The target is an Hpt domain-containing protein from Rhodobacterales.

Target sequence (residues named without a prefix): MIDWARVTELRSEIGPSEFEAVVDLFLEEVEALLARLREKPSPDLYEEDLHFLKGCAANLGFRDLARLCLKSERLAVEGRAEEVDLQPIFENYENSRTAFLDGVAGLAAEDSTVRRA

Starting antibody Fv (heavy chain H: and light chain L:, each numbered sequentially): VH: QVQLQQSGPRLVRPSQTLSLTCAISGDPGYSVVPEWSWIRQSPSRGLEWLGRTYLYAGLGNDYAVSVKSRITVNPDTSRNQFTLQLNSVTPEDTALYYCAREAWYLGSGNKVIFDYWGQGTLVTVSS VL: QSALTQPASVSGSPGQSITISCTGTSSDIGRYKYVNWYQQHPDKAPKVLLYEVSKRASGVSSRFSGSKSGNTASLTISGLQAEDQADYHCSSLASGRTWVFGGGTKLTVL

Predicted starting complex, target first:
């Protein structure tokens, strides 16, 4: 579900203090897009929307979400946007977000423990 | 400030494989979703986008229809680089080859540009 | 054979306005807002001027403006200056998540 090697790499590259802000930016963008897709699905825009969502997911290590977006993006690219089912994407995002935030909280706790030690 | 440094041979014989490498360094910035492209330029065709890859493995690649039967773009995450392979080249593949970052900027707009380019490699395909 | 059609060259005198056209199809410029313009000086890589049809990249003068109508995008340079002499390339996202470029326009000042 989550590529924790990627998450750890990203956090190390950015630094722990900047990492939270970057994550918030990515999640804000993703959640705004998903809210629009949920409220008013627009198959004409799926190619663009799923490509953007795929990129954000991959960048944050949401591996399974990125693969779902890739599959759905391919349908849209092939002129089959009406066949795209967004429900698995919505469900995977919620599960991935929960797992990600729980895991990231654990990383922050480890940093605090290491520094006090 | 990303730097893209290209390497590879500048002379390739017809029917062989053109192979170029693009090494990525510098501070990528973290408000961007990066994708990595090869673009070539010739007097007769101008700029021509060839294909892209993602350094985050398993996401597939996209290629221009005109070259998709001959092209492979390979990511190498461990070396922070990516390669172009163009098989079965002809003199029509003679061009100045660029690698470039295809940047999807985060924020309220969907800004998508090629914001950083390699130095360019002039590849001649000739006997 | 570029996918987007630009004039091969355009010229103007300092202080004038010029417009460079870029014509595509309903599968690229006619469909997507991702229409960009790049400026290229001799022996340099292209540099983005405009993105999303009309938005200026950071540090780009307000003398550069862009628009789109149907399948045609336009770059307008007002108050032409000597340093504007360069090649100009349009690009658009196209079907299949690909990019297409114009053949380029050489702008000569004076």
């Amino acid at each position: 579900m989550i590529d924790w090697a990627r998450v750890t790499e990203l956090r190390s590259e950015i630094g722990p203090s900047e990492f939270e802000a970057v994550v918030d930016l990515f999640l804000e963008e993703v959640e705004a897009l998903l809210a629009r897709l949920r409220e008013k699905p627009s198959p004409d825009l799926y190619e663009e929307d799923l490509h953007f969502l795929k990129g954000c997911a991959a960048n944050l290590g949401f591996r399974d979400l990125a693969r779902l977006c890739l599959k759905s993006e391919r349908l849209a690219v092939e002129g089959r946007a009406e066949e795209v089912d967004l429900q698995p994407i919505f469900e995977n995002y919620e599960n991935s977000r929960t797992a990600f935030l729980d895991g990231v909280a654990g990383l922050a706790a480890e940093d605090s423990t290491v520094r006090r030690a | 400030q990303v730097q893209l440094q290209q390497s590879g041979p500048r002379l390739v014989r017809p029917s062989q494989t053109l192979s170029l490498t693009c090494a990525i360094s510098g501070d990528p910035g973290y408000s961007v979703v990066p994708e990595w492209s090869w673009i070539r330029q010739s007097p007769s065709r101008g700029l021509e986008w060839l294909g892209r890859t993602y350094l985050y493995a398993g996401l597939g690649n996209d290629y221009a229809v005109s070259v998709k039967s001959r092209i492979t773009v390979n990511p190498d995450t461990s070396r922070n680089q990516f390669t172009l392979q163009l098989n079965s080249v002809t003199p029509e593949d003679t061009a100045l080859y660029y690698c470039a970052r295809e940047a999807w900027y985060l924020g309220s707009g969907n800004k998508v540009i090629f914001d950083y380019w390699g130095q360019g490699t002039l590849v001649t395909v000739s006997s | 054979q570029s996918a987007l059609t630009q004039p091969a060259s355009v010229s103007g005198s300092p202080g004038q306005s010029i417009t460079i056209s870029c014509t595509g199809t309903s599968s690229d410029i006619g469909r997507y807002k991702y229409v960009n313009w790049y400026q290229q000086h001799p022996d340099k890589a292209p540099k983005v001027l405009l993105y999303e049809v009309s938005k200026r990249a950071s540090g780009v003068s307000s003398r550069f403006s862009g628009s789109k109508s149907g399948n045609t995008a336009s770059l307008t340079i007002s108050g032409l200056q000597a340093e504007d002499q360069a090649d100009y390339h349009c690009s658009s996202l196209a079907s299949g998540r690909t990019w297409v470029f114009g053949g380029g326009t050489k702008l000569t000042v004076l």

All structures here are computed, as is every verdict on whether a swap helps, harms or preserves binding; nothing is measured.

## Variant 1: H:Tyr54

What does H:tyrosine 54 to histidine do in CDR-H2? The variant ranks level with the starting design, which stays as the current lead. The tyrosine lies against the target's Lys54 and hydrogen-bonds to it, while the smaller histidine hardly reaches it. That hydrogen bond therefore seems dispensable.

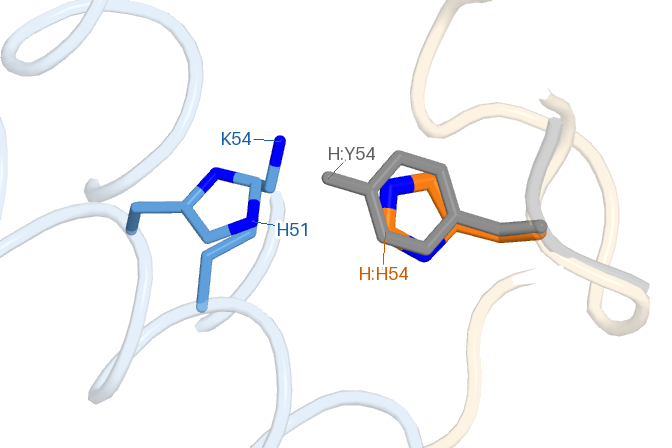
H:tyrosine 54 to histidine near His51 and Lys54, with the old side chain gray, the new one orange and target residues blue. Throughout, dashed lines are the polar contacts of just the one model drawn; only those that persist from model to model count as bonds in the text.

## Variant 2: H:Val33, H:Gly58 and H:Gly60

What follows from H:valine 33 to leucine in CDR-H1, with H:glycine 58 to tyrosine and H:glycine 60 to tyrosine in CDR-H2? A predicted loss. H:Leu33 keeps the valine's contacts with Phe26, Gly55 and Cys56 and adds Asn59. Where the glycines only brushed the target, H:Tyr58 meets Ala58 and Arg63, hydrogen-bonding to the Ala58 backbone, and H:Tyr60 rests on Leu70. H:Leu59 loses Ala66. Replacing flexible glycines may strain the loop, but no swap is tested alone.

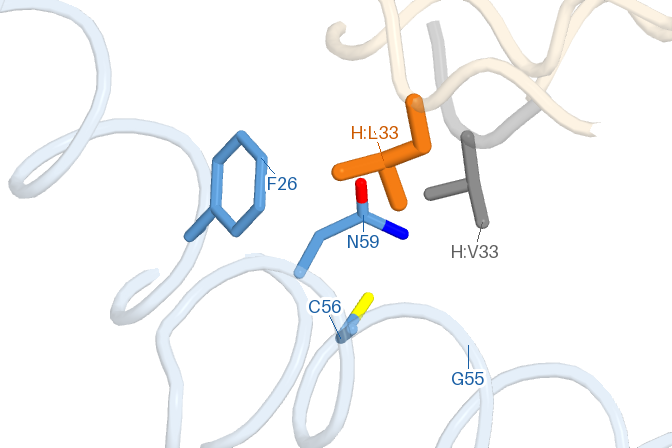
H:valine 33 to leucine, with target Phe26, Gly55, Cys56 and Asn59.

## Variant 3: L:Tyr32

How does L:tyrosine 32 to arginine fare in CDR-L1? It comes out ahead in the prediction and becomes the current lead. The tyrosine's hydrogen bond to Glu47 gives way to one with the Asp44 backbone, plus contact with Leu45. Nearby, L:Arg31 gains a salt bridge to Glu48, and L:Arg97 hydrogen-bonds to His51 and touches Glu73. A positive side chain plausibly suits this acidic stretch of helix.

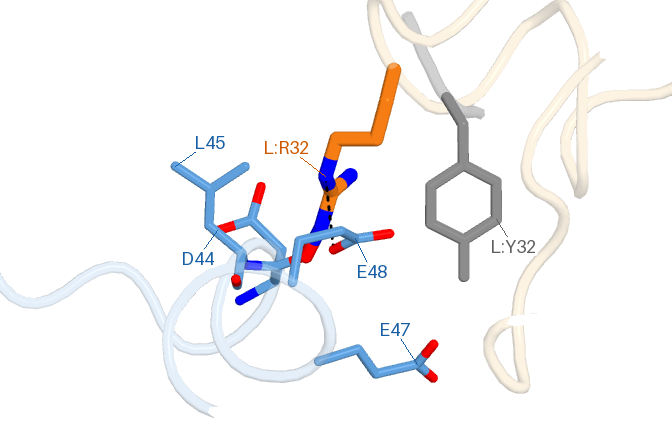
L:tyrosine 32 to arginine, with target Asp44, Leu45, Glu47 and Glu48.

## Variant 4: H:Asn110

Does H:asparagine 110 to arginine in CDR-H3 change the ranking? Not appreciably, so the lead stands. The asparagine has no lasting target contact, whereas the arginine forms salt bridges with Glu48 and Asp49 and leans on Phe52. It also approaches the positive Arg36, while L:Arg31 loses its bridges to Glu47 and Glu48 and L:Arg32 its bond to Asp44. Gains and costs may cancel.

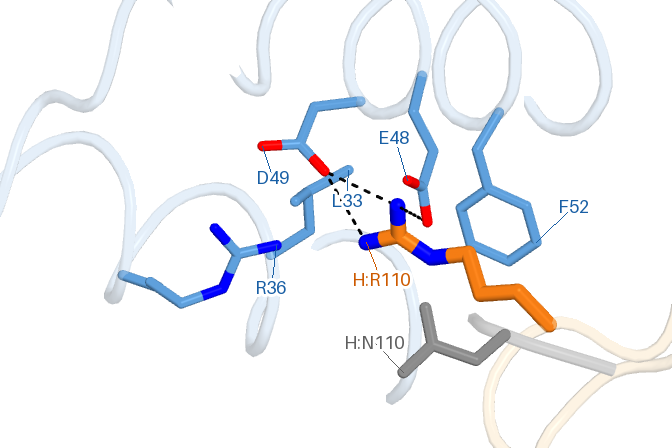
H:asparagine 110 to arginine, with target Arg36, Glu48, Asp49 and Phe52.

## Variant 5: H:Tyr30

What about H:tyrosine 30 to isoleucine in CDR-H1? The modelled interface deteriorates, and the swap is dropped. Both side chains sit against the nonpolar Ile14 and Val22, so the contact partners do not explain the loss. A broad ring may cover this patch better than a short, branched chain.

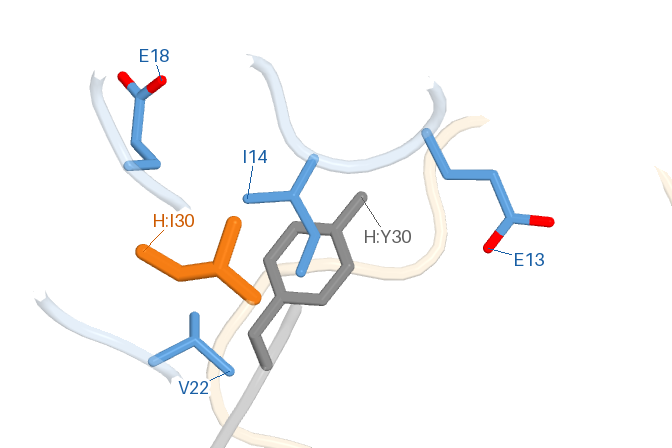
H:tyrosine 30 to isoleucine, with target Glu13, Ile14, Glu18 and Val22.

## Variant 6: H:Tyr30, H:Leu106 and L:Gly96

Where do H:tyrosine 30 to alanine, H:leucine 106 to arginine and L:glycine 96 to alanine leave the design? Far behind in the prediction. H:Ala30 loses Ile14 and Val22. In CDR-H3, the leucine nestled among Leu25, Phe26, Glu29 and Phe52; the arginine keeps Phe52 and reaches Leu33, but brings its charge near Arg36. In CDR-L3, L:Ala96 lacks the glycine's backbone hydrogen bond to Glu47.

The binder also shifts position, and the H:Gly107 backbone releases Glu29. Lost nonpolar contact is a likely cause, though the swaps cannot be judged separately.

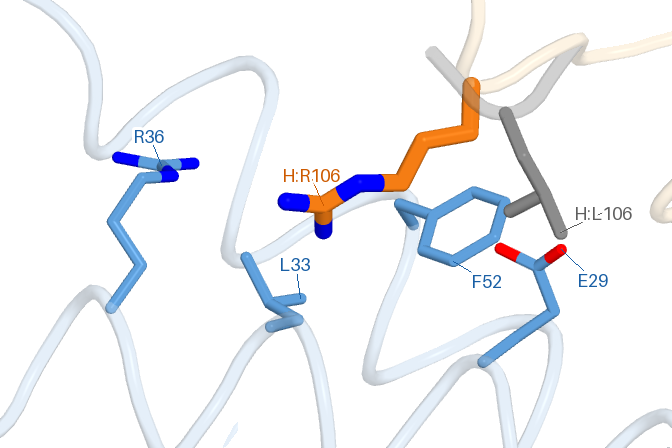
H:leucine 106 to arginine, with the old binder laid onto the new pose beside target Glu29, Leu33, Arg36 and Phe52.

## Variant 7: H:Ser31, H:Pro34 and H:Asn110

What if H:serine 31 to asparagine and H:proline 34 to alanine, both in CDR-H1, accompany H:asparagine 110 to arginine? The variant ranks higher, and all three swaps enter the current lead. The contacts offer little explanation. H:Asn31 grazes Leu25 as the serine did, neither H:Pro34 nor H:Ala34 holds the target, and H:Arg110 merely sits near Arg36. Since the arginine alone made no difference, a change in CDR-H1 shape or flexibility is possible, but unproven.

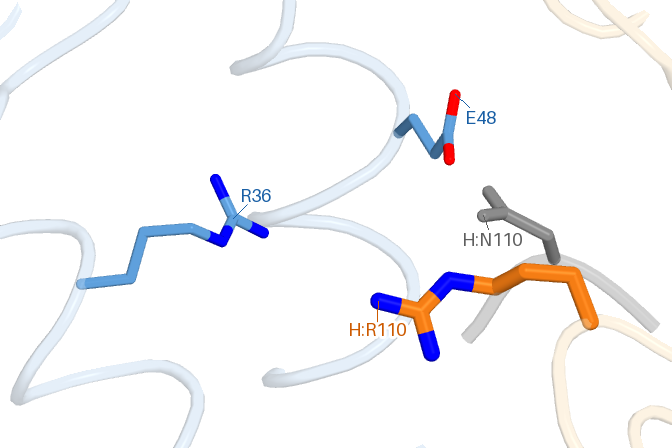
H:asparagine 110 to arginine, with target Arg36 and Glu48.

## Variant 8: H:Leu59, L:Tyr34 and L:Gly96

How do H:leucine 59 to tyrosine, L:tyrosine 34 to phenylalanine and L:glycine 96 to tyrosine fare together? They bring a large predicted loss. In CDR-H2, H:Tyr59 contacts Ala58 and Ala66 but gives up the backbone hydrogen bond to Lys54. In CDR-L1, L:Phe34 still touches Glu48 but has no hydroxyl to bond with it. L:Tyr96 loses the backbone bond to Glu47, and L:Arg32 releases Asp44. The missing hydrogen bonds may matter collectively.

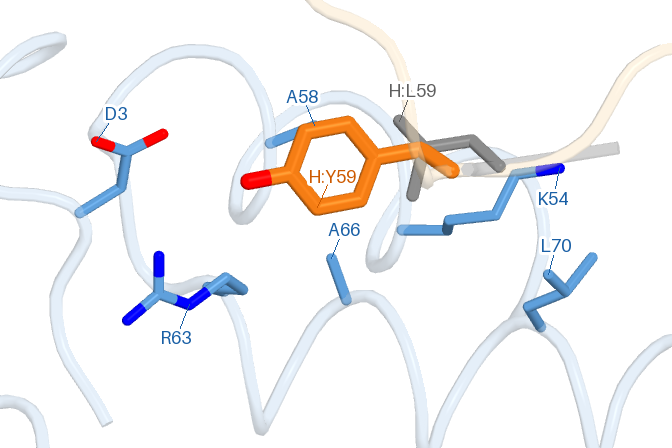
H:leucine 59 to tyrosine, with target residues including Lys54, Ala58 and Ala66.

## Variant 9: H:Asn31, H:Arg110 and L:Arg32

What happens with H:asparagine 31 to serine, H:arginine 110 to asparagine and L:arginine 32 to tyrosine, all returns to starting residues? The variant ranks far worse than the current lead. The heavy-chain swaps alter little direct contact. L:Tyr32 hydrogen-bonds to Glu47 but forfeits the arginine's hold on Asp44, Leu45 and Glu48, and the L:Gly96 backbone lets go of Glu47. This points tentatively to the acidic patch. H:Ala34, the only swap left in place, cannot sustain the predicted gains alone.

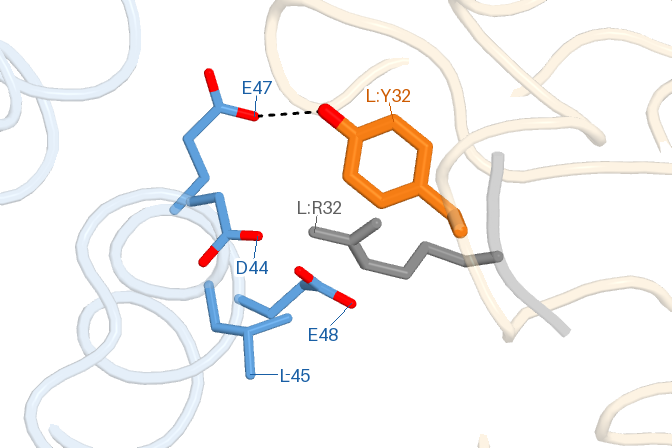
L:arginine 32 to tyrosine, with target Asp44, Leu45, Glu47 and Glu48.

## Variant 10: L:Arg97

What is the effect of L:arginine 97 to isoleucine in CDR-L3? The modelled interface improves, making this the current lead. The arginine had hydrogen bonds to Glu47 and His51 and a salt bridge to Glu73; the isoleucine simply fits against Glu47, Glu48 and His51. Meanwhile H:Arg52 meets His51, H:Arg110 meets Phe52, and L:Arg31 bonds to the Asp44 backbone. A compact nonpolar group may cost less to bury here than a charge, and may let its neighbours settle.

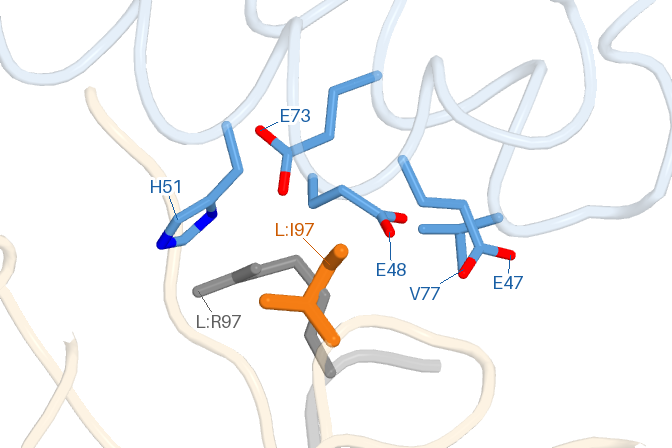
L:arginine 97 to isoleucine, with target Glu47, Glu48, His51, Glu73 and Val77.

## Variant 11: H:Tyr54, H:Ala57 and H:Arg110

What comes of H:tyrosine 54 to phenylalanine, H:alanine 57 to serine and H:arginine 110 to histidine? The prediction hardly moves, and the lead is kept. H:Phe54 adds His51 and Gly55 to the Lys54 contact, while H:Ser57 in CDR-H2 stays off the target like the alanine. H:His110 keeps Phe52, hydrogen-bonds to Glu29 and removes the like-charge pairing with Arg36. H:Arg52 loses His51, perhaps offsetting some of this.

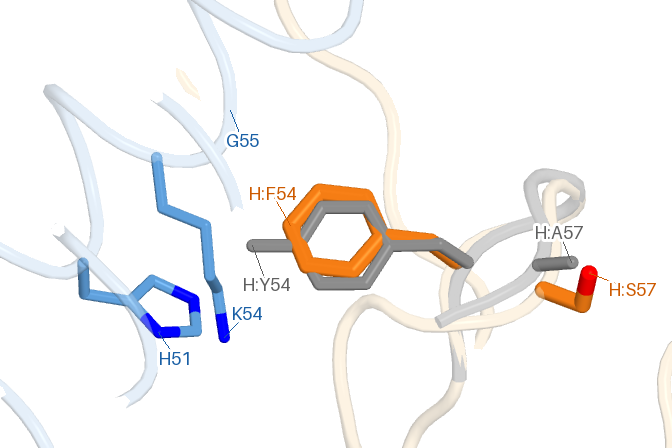
H:tyrosine 54 to phenylalanine and H:alanine 57 to serine, with target His51, Lys54 and Gly55.

## Variant 12: H:Tyr54

And H:tyrosine 54 to phenylalanine alone? It ranks about even with the lead and is not retained. The ring again extends its contact from Lys54 to His51 and Gly55. L:Ile97 gains Glu73 and Val77, while H:Arg52 leaves His51 and L:Arg31 leaves Asp44. The tyrosine's hydroxyl appears unnecessary.

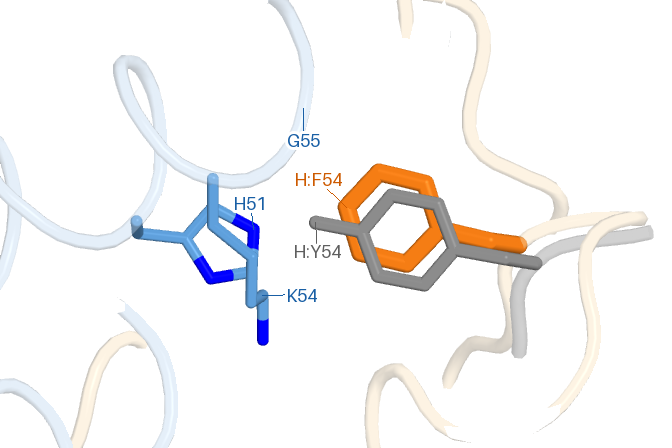
H:tyrosine 54 to phenylalanine, with target His51, Lys54 and Gly55.

## Variant 13: H:Tyr56

How does the design respond to H:tyrosine 56 to glutamate in CDR-H2? There is neither a predicted gain nor a loss, so the lead stays. The ring's contacts with Arg6 and Ala58 disappear, and the glutamate lies near the negative Asp3. Both changes look unfavorable, so this part of the interface may contribute little.

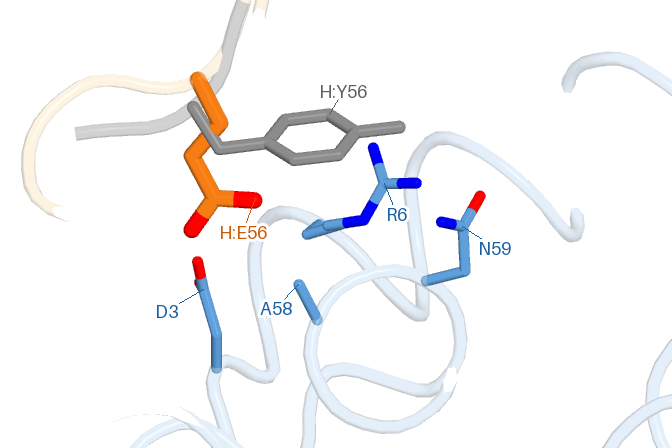
H:tyrosine 56 to glutamate, with target Asp3, Arg6, Ala58 and Asn59.

## Variant 14: H:Arg110

Where does H:arginine 110 to histidine rank on its own? Roughly alongside the lead, which keeps its arginine. This time the histidine makes no stable target contact, shedding both the contact with Phe52 and the closeness to Arg36. L:Ile97 trades Glu48 for Glu73 and Val77. The design does not seem to depend on H:Arg110.

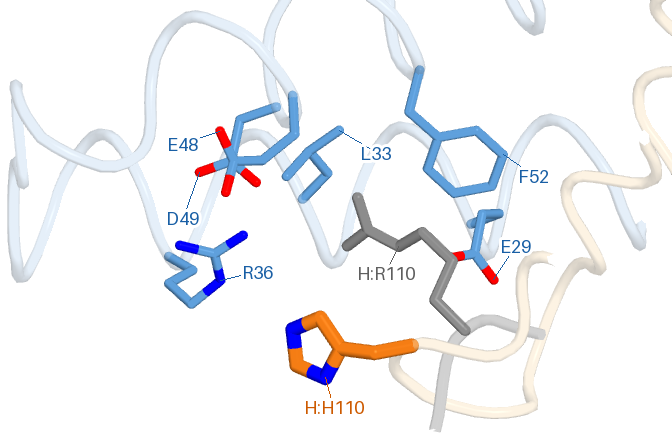
H:arginine 110 to histidine, with target residues including Glu29, Arg36 and Phe52.

## Variant 15: H:Tyr30, H:Tyr54 and L:Arg32

What results from H:tyrosine 30 to leucine, H:tyrosine 54 to leucine and L:arginine 32 to tyrosine? A near tie in the prediction, leaving the lead in place. H:Leu30 keeps Val22 and exchanges Leu10 and Ile14 for Glu18, and H:Leu54 contacts Gly55 instead of Lys54. L:Tyr32 replaces salt bridges to Glu47 and Glu48 with a hydrogen bond to the first and contact with the second.

Given variants 3 and 5, the contacts do not explain the tie. The value of L:Arg32 may depend on its surroundings, which now include L:Ile97, or the swaps may offset one another.

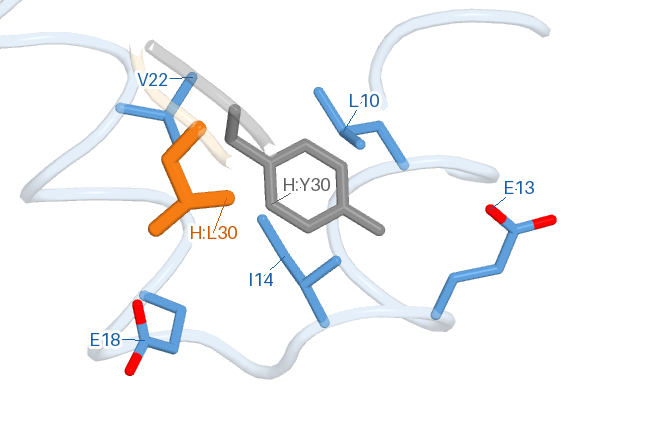
H:tyrosine 30 to leucine, with target Leu10, Ile14, Glu18 and Val22.

## Variant 16: L:Thr98

What does L:threonine 98 to lysine bring to CDR-L3? The ranking holds steady, and the swap is left out. Neither side chain engages the target consistently, which probably explains why the added charge has little effect. Elsewhere, H:Tyr56 gains Asn59 and L:Arg31 loses its bond to Asp44.

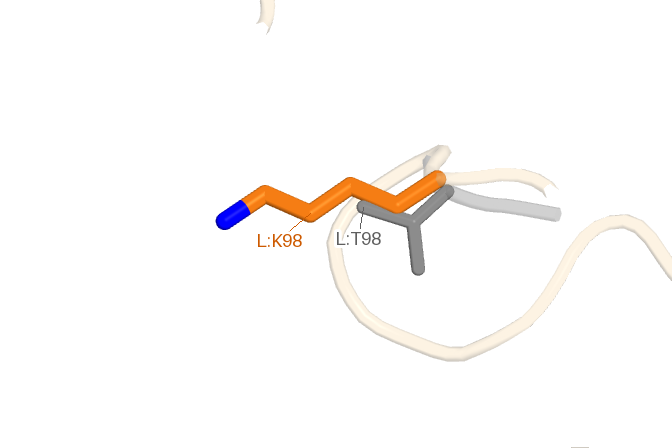
L:threonine 98 to lysine, with no target residue close enough to be drawn.

## Variant 17: H:Arg52

How does H:arginine 52 to histidine in CDR-H2 compare with the current lead? It comes out about level and is not adopted. The arginine rests against the target's His51, which the shorter histidine only skims, while H:Tyr54 picks up Gly55 and H:Tyr56 picks up Asn59. The arginine's contact appears minor or replaceable.

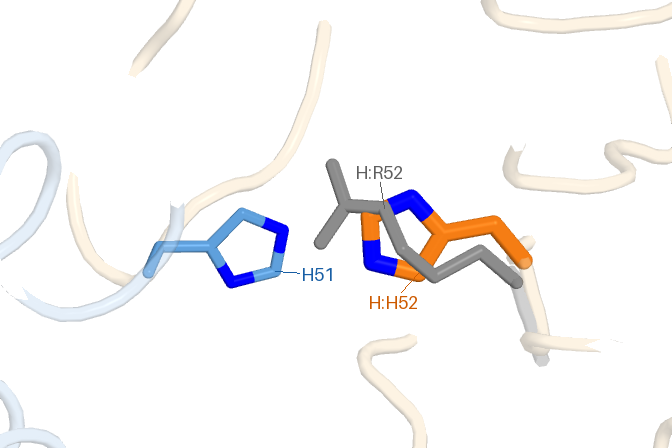
H:arginine 52 to histidine, with target His51.

## What this target wants

The best design is variant 10, which ranks far higher than the start and has a confidently predicted interface. It carries H:serine 31 to asparagine, H:proline 34 to alanine, H:asparagine 110 to arginine, L:tyrosine 32 to arginine and L:arginine 97 to isoleucine.

Final sequence: VH: QVQLQQSGPRLVRPSQTLSLTCAISGDPGYNVVAEWSWIRQSPSRGLEWLGRTYLYAGLGNDYAVSVKSRITVNPDTSRNQFTLQLNSVTPEDTALYYCAREAWYLGSGRKVIFDYWGQGTLVTVSS VL: QSALTQPASVSGSPGQSITISCTGTSSDIGRRKYVNWYQQHPDKAPKVLLYEVSKRASGVSSRFSGSKSGNTASLTISGLQAEDQADYHCSSLASGITWVFGGGTKLTVL

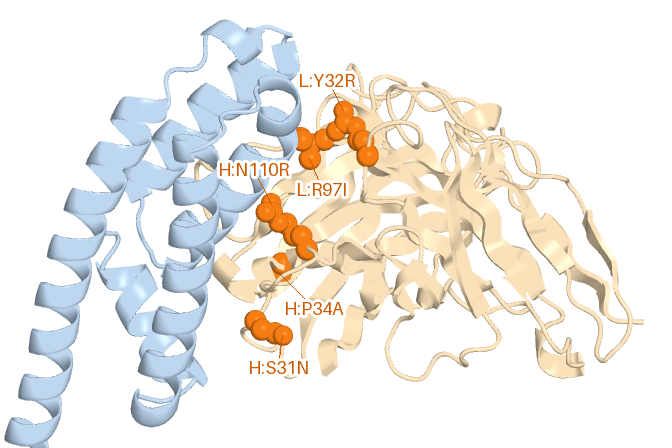
The whole final complex, with the target pale blue, the binder pale orange and side chains that differ from the start as orange spheres.

The predictions favor a positive side chain at L:32, facing Glu47 and Glu48, and a compact nonpolar one at L:97, beside His51. Each gives a predicted gain as a single swap, although tyrosine at L:32 is tolerated in one later combination.

They also favor keeping the target's nonpolar surfaces covered, with H:Tyr30 on Leu10, Ile14 and Val22, and H:Leu106 on Leu25, Phe26 and Phe52. H:Val33 sits against Gly55 and Cys56, and backbone hydrogen bonds link H:Leu59 to Lys54, H:Gly107 to Glu29 and L:Gly96 to Glu47. H:Trp104 on His51 and Phe52, H:Glu35 at His51 and H:Asp62 at Arg74 appear in both the starting and final interfaces, but no swap tests them. Positions H:52, H:54, H:56, H:110 and L:98 accept the single swaps tried with little predicted effect.

The predictions argue against isoleucine at H:30. Less certainly, because these swaps come in groups, they disfavor alanine there, arginine at H:106, larger residues in place of H:Gly58, H:Leu59, H:Gly60 or L:Gly96, and removal of the L:Tyr34 hydroxyl. Extra contacts or salt bridges alone do not ensure a predicted gain.